The binder covers a mixed surface of strands, loops and one face of a helix, where greasy and aromatic side chains lie among polar and charged ones. That surface belongs to a SpoVG family protein from a Clostridia bacterium, and the binder is a nanobody. All structures and binding outcomes here are computed predictions, not experimental measurements.

Target sequence: MQIEVIKLNKVDHQRIKGLATIKVENFGKIAGIRVIQGDNNLYCVPPNQSYKEDGLRRWMNIITFEQSLWRKIQEKILKRYKEIIGDERERAG

Starting nanobody: EVQLQASGGGFVQPGGSLRLSCAASGYTSNTMLIGWFRQAPGKEREFVSAIVTYGGDATYYADSVKGRFTISRDNSKNTVYLQMNSLRAEDTATYYCAPGYNPLGYDDPEEYQYWGQGTQVTVSS

Predicted complex (target, then binder):
Amino acid sequence: MQIEVIKLNKVDHQRIKGLATIKVENFGKIAGIRVIQGDNNLYCVPPNQSYKEDGLRRWMNIITFEQSLWRKIQEKILKRYKEIIGDERERAG
Amino acid sequence: EVQLQASGGGFVQPGGSLRLSCAASGYTSNTMLIGWFRQAPGKEREFVSAIVTYGGDATYYADSVKGRFTISRDNSKNTVYLQMNSLRAEDTATYYCAPGYNPLGYDDPEEYQYWGQGTQVTVSS
């Protein structure tokens, strides 16, 4: 299964740093993957949605990848994000 | 009901250390993170620390515990730990762990469910 990062836009926010779209070979495109800054490292969150249950807001991932595949997807997205930041710092400098 | 059990509390002198454990057996595949919260009598539950459990081990800390507390996970035992060093009297509270489903709400107790019993930490001379 081939995974490609086809879009990654920076987001100007304290915690949300980017928004990614991937293409999954023979399946389609998955948008809405967020790049998030934790206290010590970056990570990704899959696309999700909120809904109400008993008056409380709840969240559900629209898609949940198997752990090993999700680690691979995150690595590709984070590599691309770091390249974008690196290129922008060179141009701004 | 799916509930996480916190353990490892006790009495300790200021400056001392404790390690809390959160047995995560029984939480669902939808869990995105495990959070530690604490509550002193008459106060609201307060965020302490969280660890992302889906795909990696990204961490968050309340400002009041940064540099003193460390959250970690033992994947082979499905257990989350909170190492508490340099304890102070104001750390006295009942400590709870719970599964969370929205990492962007890591510090909001409303984004966590299935609260179990807490473990008491008392820091006193």

Residues are numbered sequentially along each chain, not by an antibody scheme. Each trial makes one or more swaps in the binder and is compared with the parent sequence, the best design up to that point.

## Trial 1: position 104

Problem: What does Leu104Ile do in the binder's CDR3 loop?

Solution: It is strongly disfavored by the calculation. Leu104 rests against target Ile16 and Ile36, whereas the variant has no reliable docking arrangement. Isoleucine is equally greasy but branches nearer the backbone, which may fit poorly here.

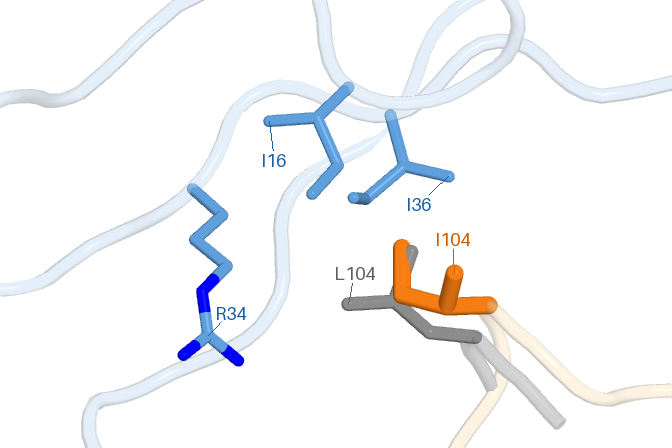
Leu104Ile near target Ile16, Arg34 and Ile36, with the old side chain gray, the new one orange and target residues blue. The close-ups each come from a single predicted structure, whose polar contacts are dashed; the discussion ignores those that don't recur across predictions.

## Trial 2: position 29

Problem: How does the complex respond to Ser29Gly in CDR1?

Solution: Predicted affinity is essentially unchanged. Binder Ser29 has no lasting contact with the target, and glycine only grazes target Thr64, so there seems little to lose or gain. Serine stays.

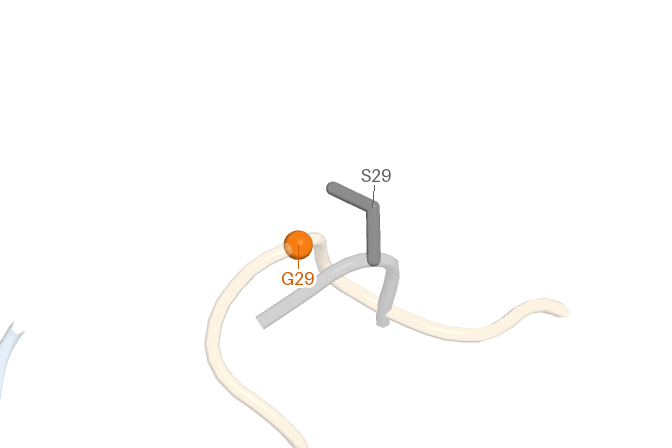
Ser29Gly, with no target residue close enough to draw.

## Trial 3: position 59

Problem: What follows from Thr59Tyr in CDR2?

Solution: Predicted affinity increases. Binder Thr59 pairs its backbone with that of target Asp39 and hydrogen-bonds to target Asn40. Tyrosine keeps the pairing, bonds to Asn40 through its backbone and also lies against that residue, plausibly covering the loop better.

Elsewhere, binder Ser29 gains contact with target Thr64 and binder Asn30 with target Met60 and Asn61, while binder Leu104 leaves target Ile36. Thr59Tyr joins the parent sequence.

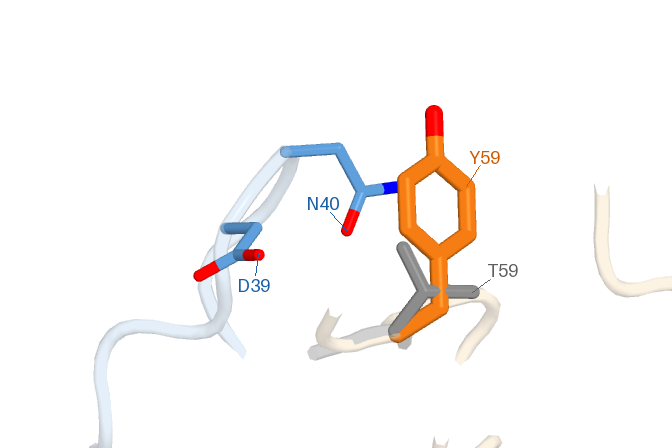
Thr59Tyr beside target Asp39 and Asn40.

## Trial 4: position 54

Problem: How does Tyr54Leu fare in CDR2?

Solution: The swap is predicted to destabilize the complex severely. Binder Tyr54 nestles among target Pro46, Thr64, Gln67 and Trp70, bonding to the Phe65 backbone with its hydroxyl and to Trp70 with its own backbone. Leucine yields no trustworthy pose, probably because it supplies neither the broad ring nor the polar tip. Tyrosine stays.

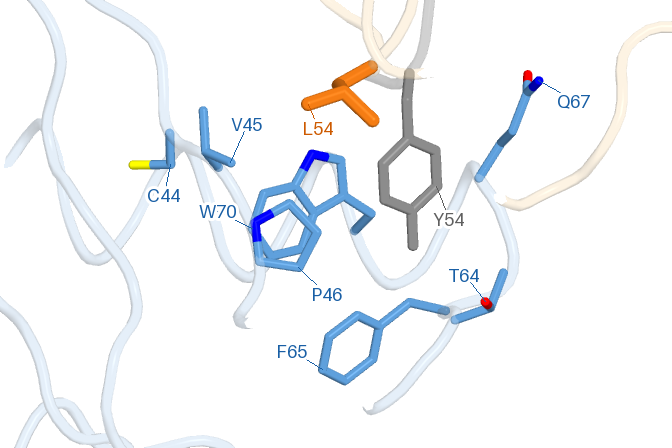
Tyr54Leu among target Pro46, Thr64, Phe65, Gln67 and Trp70.

## Trial 5: position 106

Problem: What is the effect of Tyr106Phe in CDR3?

Solution: The calculation is about indifferent. Binder Tyr106 both leans on and hydrogen-bonds to target Arg15, while phenylalanine keeps only the packing. The hydroxyl therefore appears to add little. The parent sequence is unchanged.

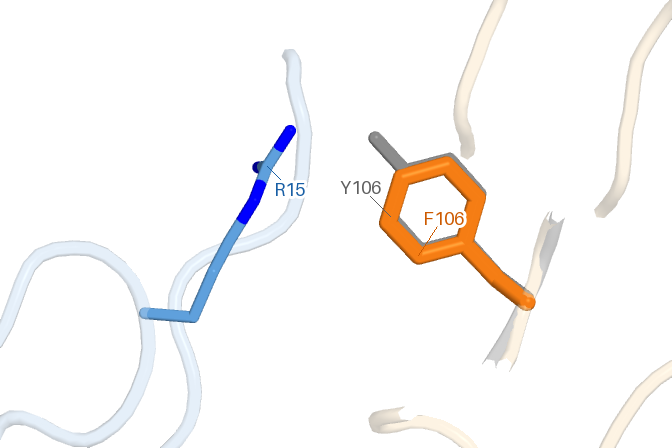
Tyr106Phe next to target Arg15.

## Trial 6: positions 54 and 102

Problem: What happens with Tyr54Asn + Asn102Gly, in CDR2 and CDR3?

Solution: Predicted affinity decreases sharply. Binder Asn54 touches target Trp70 and bonds through its backbone to Trp70 and Gln74, but loses tyrosine's contacts with Pro46, Thr64, Phe65 and Gln67. Binder Gly102 gives up target Trp59, which binder Tyr101 now meets. Losing the ring is a likely cause, given trial 4, though the swaps cannot be separated. Neither is kept.

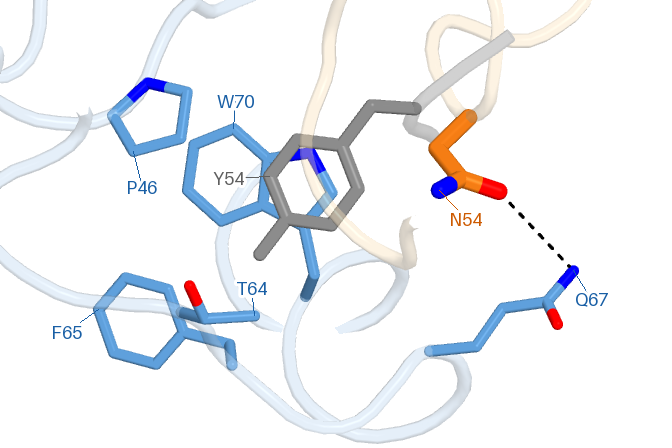
Tyr54Asn with target Pro46, Thr64, Phe65, Gln67 and Trp70.

## Trial 7: positions 55 and 56

Problem: How is Gly55Asp + Gly56Ala received in CDR2?

Solution: The calculation disfavors the pair heavily. The binder's glycines only brush the target helix, whereas Asp55 presses on target Trp70 and Ala56 on target Tyr43. Meanwhile, binder Met32, Tyr54 and Tyr60 lose their packing with target Pro46, Gln67 and Tyr43, respectively. Added side chains may displace a loop that depends on glycine's small size or flexibility. Both glycines stay.

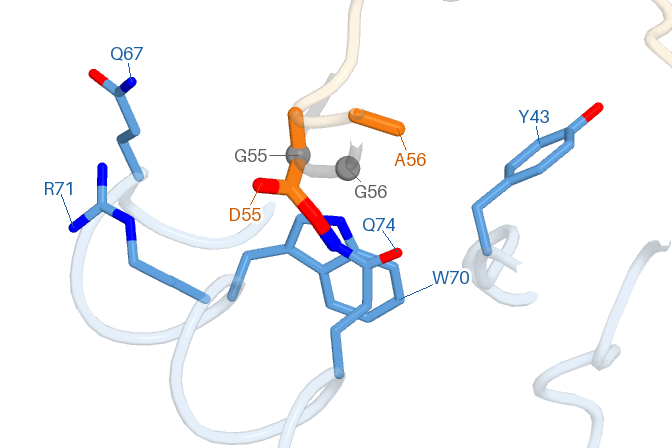
Gly55Asp + Gly56Ala near target Tyr43, Gln67, Trp70, Arg71 and Gln74.

## Trial 8: position 103

Problem: What comes of Pro103Phe in CDR3?

Solution: A large destabilization of the complex is predicted. Binder Pro103 sits on target Tyr43 and Val45, and with phenylalanine the model cannot place the binder with confidence. Proline's compact ring may both fit this patch and hold the loop in shape. It is retained.

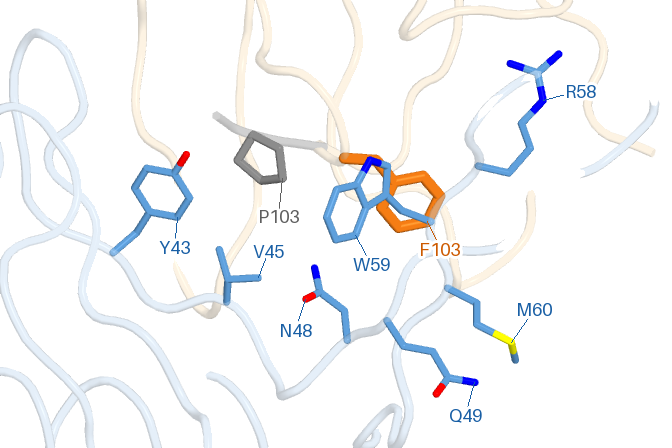
Pro103Phe, overlaid on the parent's pose, near target Tyr43, Val45, Asn48 and Trp59.

## Trial 9: positions 30 and 32

Problem: What does Asn30Leu + Met32Ile do in CDR1?

Solution: Predicted affinity decreases. Binder Asn30 touches target Met60 and bonds to the target Asn61 backbone, but leucine has no polar side chain and merely skims Asn61. Binder Met32 spans target Val45 and Pro46, while isoleucine reaches only Val45. Either loss could be responsible, and a new salt bridge from binder Glu111 to target Arg57 does not compensate. The pair is dropped.

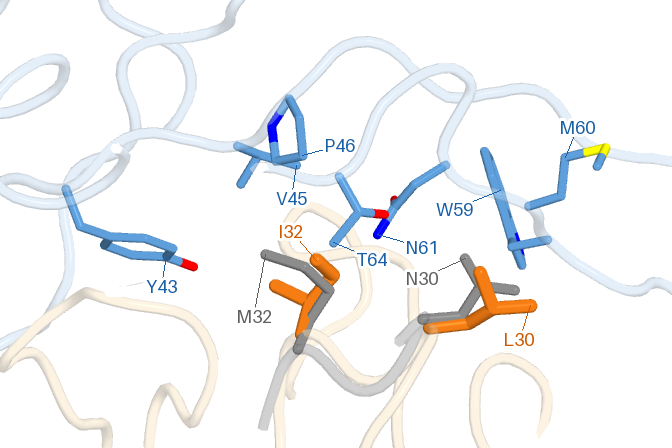
Asn30Leu + Met32Ile near target Val45, Pro46, Met60 and Asn61.

## Trial 10: positions 32 and 106

Problem: How does the calculation treat Met32Val + Tyr106Trp, in CDR1 and CDR3?

Solution: It strongly disfavors them. Binder Val32 keeps target Val45 but loses Pro46, and binder Trp106 lies on target Arg15 without tyrosine's hydrogen bond. That bond seemed dispensable in trial 5, so suspicion falls on valine's short reach or tryptophan's bulk. Neither swap is carried forward.

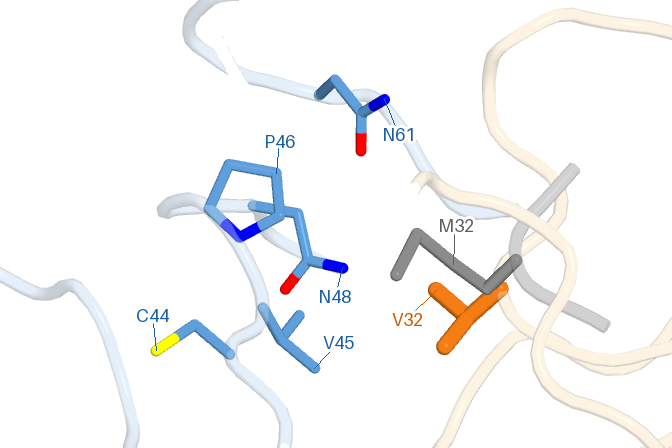
Met32Val near target Cys44, Val45, Pro46, Asn48 and Asn61.

## Trial 11: position 53

Problem: What is the result of Thr53Val in CDR2?

Solution: It is predicted to stabilize the complex. Binder Thr53 hardly meets target Gln67, whereas Val53 bonds to it through the backbone. Valine resembles threonine with a methyl in place of the hydroxyl, so the benefit may be indirect, through how the loop settles. The parent sequence takes on Thr53Val.

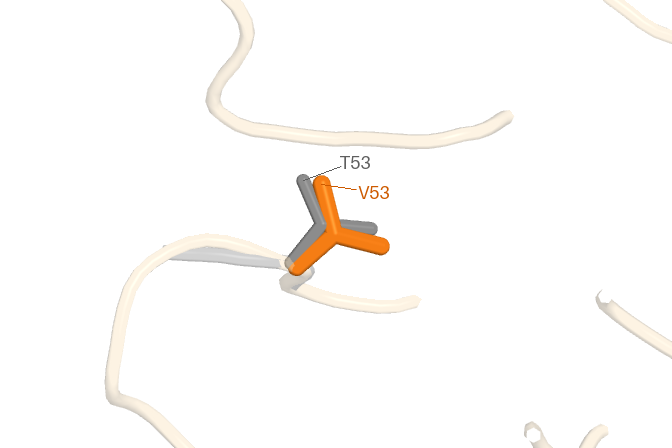
Thr53Val, with no target residue near enough to be shown.

## Trial 12: positions 55 and 59

Problem: Where does Gly55Thr + Tyr59Lys in CDR2 lead?

Solution: Predicted affinity decreases steeply, and no dependable pose emerges. In the parent sequence, the backbone of binder Gly55 now bonds to target Gln67, Arg71 and Gln74, while binder Tyr59 holds target Asp39 and Asn40. Threonine might crowd the helix and lysine might cover the loop less well, but their effects are not isolated. Both are discarded.

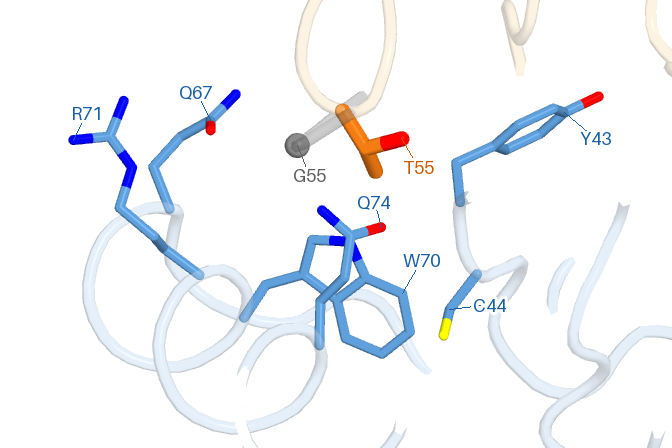
Gly55Thr near target Gln67, Trp70, Arg71 and Gln74.

## Trial 13: positions 30 and 103

Problem: How does Asn30Thr + Pro103Met, in CDR1 and CDR3, turn out?

Solution: The pair is predicted to destabilize the complex greatly. Binder Asn30 meets target Met60 and Asn61, and binder Pro103 meets target Tyr43 and Val45, but the variant has no convincing placement. This echoes the loss of proline in trial 8, although threonine may share the blame. The parent sequence stands.

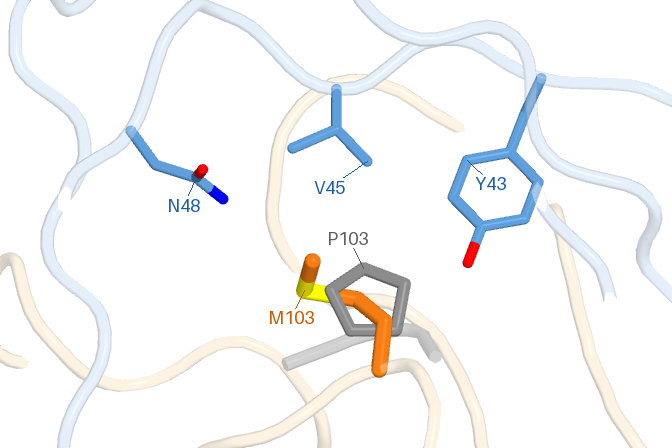
Pro103Met beside target Tyr43, Val45 and Asn48.

## Trial 14: position 53

Problem: What does Val53Asp do in CDR2?

Solution: It is strongly disfavored by the calculation, with no reliable bound arrangement. Binder Val53 reaches target Gln67 only through its backbone, so direct contacts explain little. Perhaps a charge upsets a loop that accepts threonine and prefers valine. Valine stays.

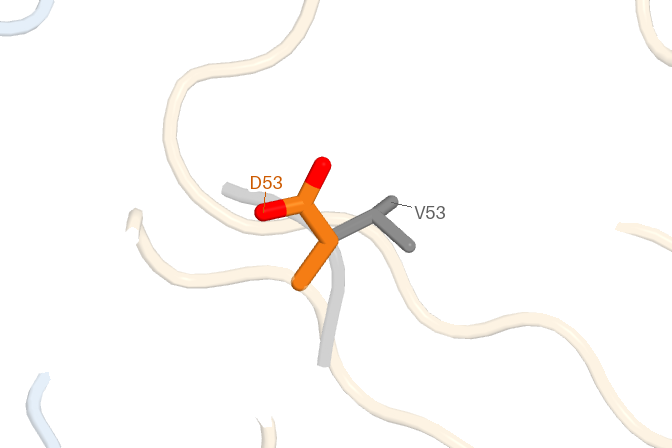
Val53Asp, with no target residue within drawing range.

## Trial 15: position 106

Problem: With Val53 in the binder, what does Tyr106Phe do in CDR3?

Solution: Predicted affinity holds about level. As before, phenylalanine rests on target Arg15 without tyrosine's hydrogen bond, suggesting that the ring is the useful part. Tyrosine remains.

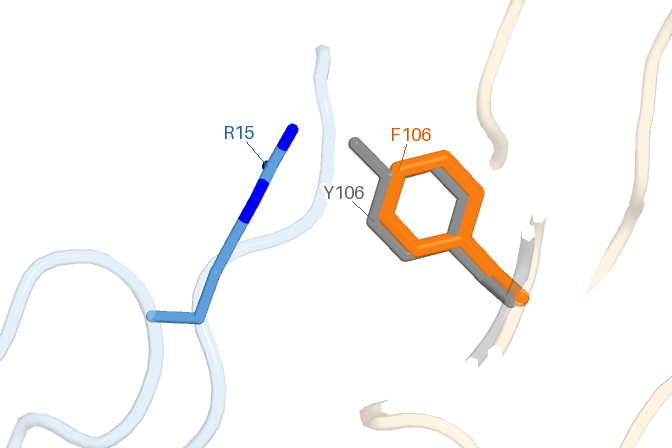
Tyr106Phe alongside target Arg15.

## Trial 16: positions 29 and 30

Problem: What follows from Ser29Asn + Asn30Gln in CDR1?

Solution: The pair is favored by the calculation. Binder Ser29 simply touches target Thr64. Asn29 keeps that contact, bonds to target Gln67 and the Phe65 backbone, and uses its own backbone to bond to target Asn61. Binder Gln30 preserves the contact with target Met60 and the bond to the Asn61 backbone, and adds packing against Asn61.

Longer side chains ending in amides seem to suit this stretch of accessible backbone, though neither swap can claim the gain alone. Both enter the parent sequence.

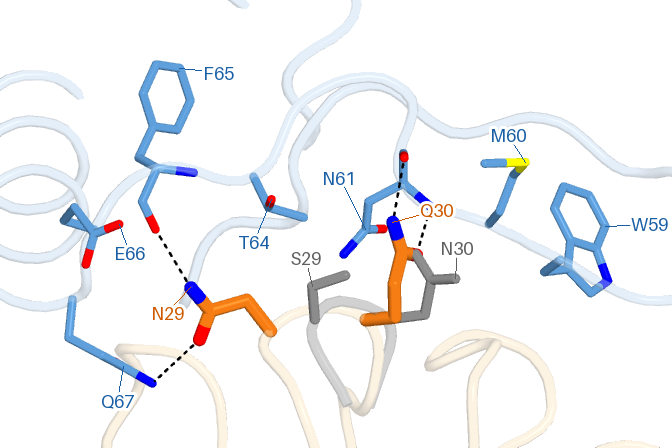
Ser29Asn + Asn30Gln along target Met60, Asn61, Thr64, Phe65 and Gln67.

## Trial 17: position 29

Problem: How does Asn29Phe fare in CDR1?

Solution: Predicted affinity decreases. Phenylalanine still lies against target Thr64, but the hydrogen bonds from binder Asn29 to target Asn61, Phe65 and Gln67 disappear. A nonpolar ring apparently cannot make up for them, and asparagine is kept.

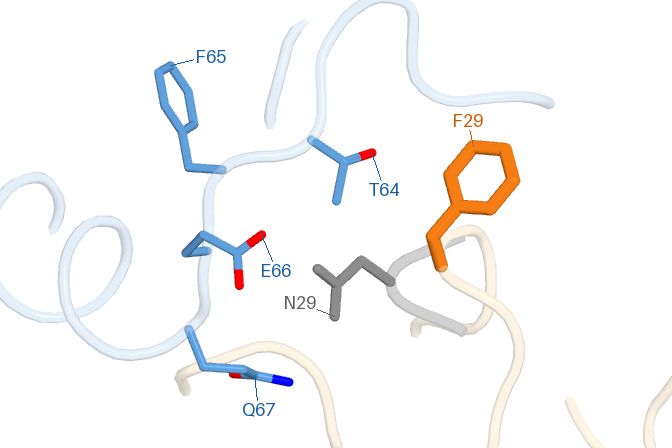
Asn29Phe near target Thr64, Phe65, Glu66 and Gln67.

## Trial 18: positions 104 and 106

Problem: What is the effect of Leu104Tyr + Tyr106Phe in CDR3?

Solution: The predicted stability of the complex is about the same. Binder Leu104 touches only target Ile16, while tyrosine also reaches Arg34, Ile36 and Trp59. Binder Phe106 again keeps the packing on target Arg15 and loses the bond. Since Tyr106Phe alone was neutral earlier, the wider contact at 104 seems to bring no net benefit. Neither swap is adopted.

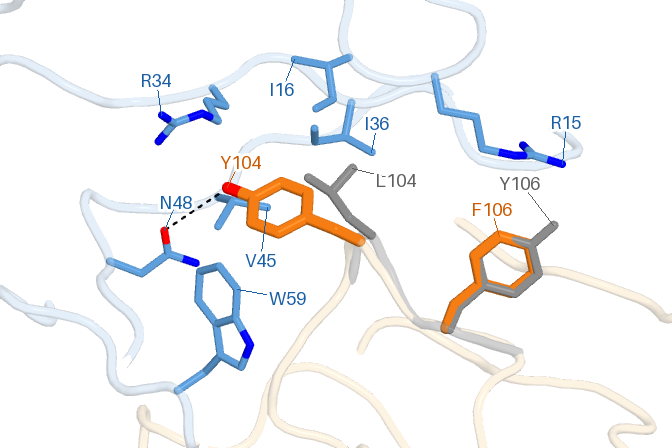
Leu104Tyr + Tyr106Phe with target Arg15, Ile16, Arg34, Ile36 and Trp59.

## Trial 19: position 30

Problem: What comes of Gln30Asp in CDR1?

Solution: It is predicted to destabilize the complex. Aspartate retains the contact with target Met60 and the bond to the target Asn61 backbone, but loses glutamine's packing on Asn61. Its shorter reach, or the cost of partly burying a charge, could be the reason. Glutamine stays.

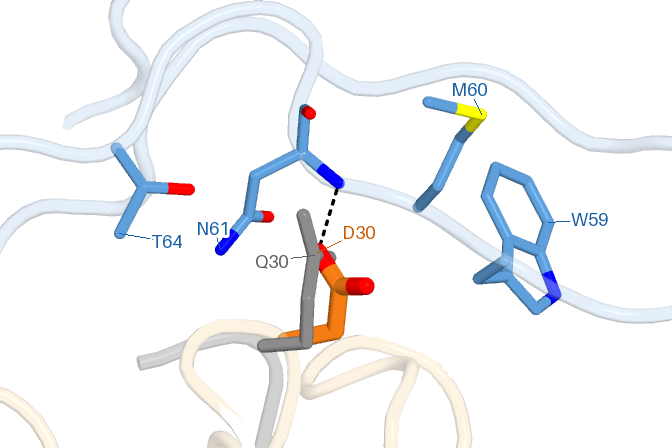
Gln30Asp near target Trp59, Met60, Asn61 and Thr64.

## What this target wants

The best design overall comes from trial 16 and carries Ser29Asn + Asn30Gln + Thr53Val + Thr59Tyr. The calculation favors it far above the starting nanobody and models its interface with confidence.

Final sequence: EVQLQASGGGFVQPGGSLRLSCAASGYTNQTMLIGWFRQAPGKEREFVSAIVVYGGDAYYYADSVKGRFTISRDNSKNTVYLQMNSLRAEDTATYYCAPGYNPLGYDDPEEYQYWGQGTQVTVSS

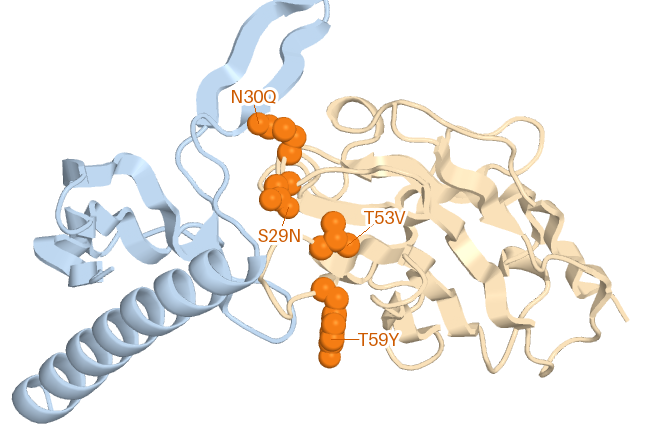
The whole final complex, with the target pale blue, the binder pale orange and the side chains that differ from the start as orange spheres.

In CDR2, the predictions favor tyrosine at binder position 54, lodged between target Pro46, Thr64 and the helix, with uncharged valine at 53 and glycines at 55 and 56. They also favor binder Tyr59 against target Asp39 and Asn40. Nearby, the binder's framework Tyr60 covers target Arg15, Gly38, Asp39 and Tyr43, and binder Asp57 forms a salt bridge with target Arg71, though neither is tested by a swap.

In CDR1, the preference is for neutral amides, Asn29 and Gln30, along the target stretch from Met60 to Gln67. The long binder Met32 spans target Val45 and Pro46, although it is only ever swapped together with another residue. In CDR3, the predictions favor Pro103 on target Tyr43 and Val45, and accept leucine or tyrosine at 104 and tyrosine or phenylalanine at 106.

They argue against replacing binder Tyr54 or Pro103, adding side chains to the glycine pair, and placing isoleucine at 104, phenylalanine at 29 or aspartate at 30 or 53. Extra contact alone does not ensure higher predicted affinity, and this surface appears to reward matched shape and well-placed polar groups.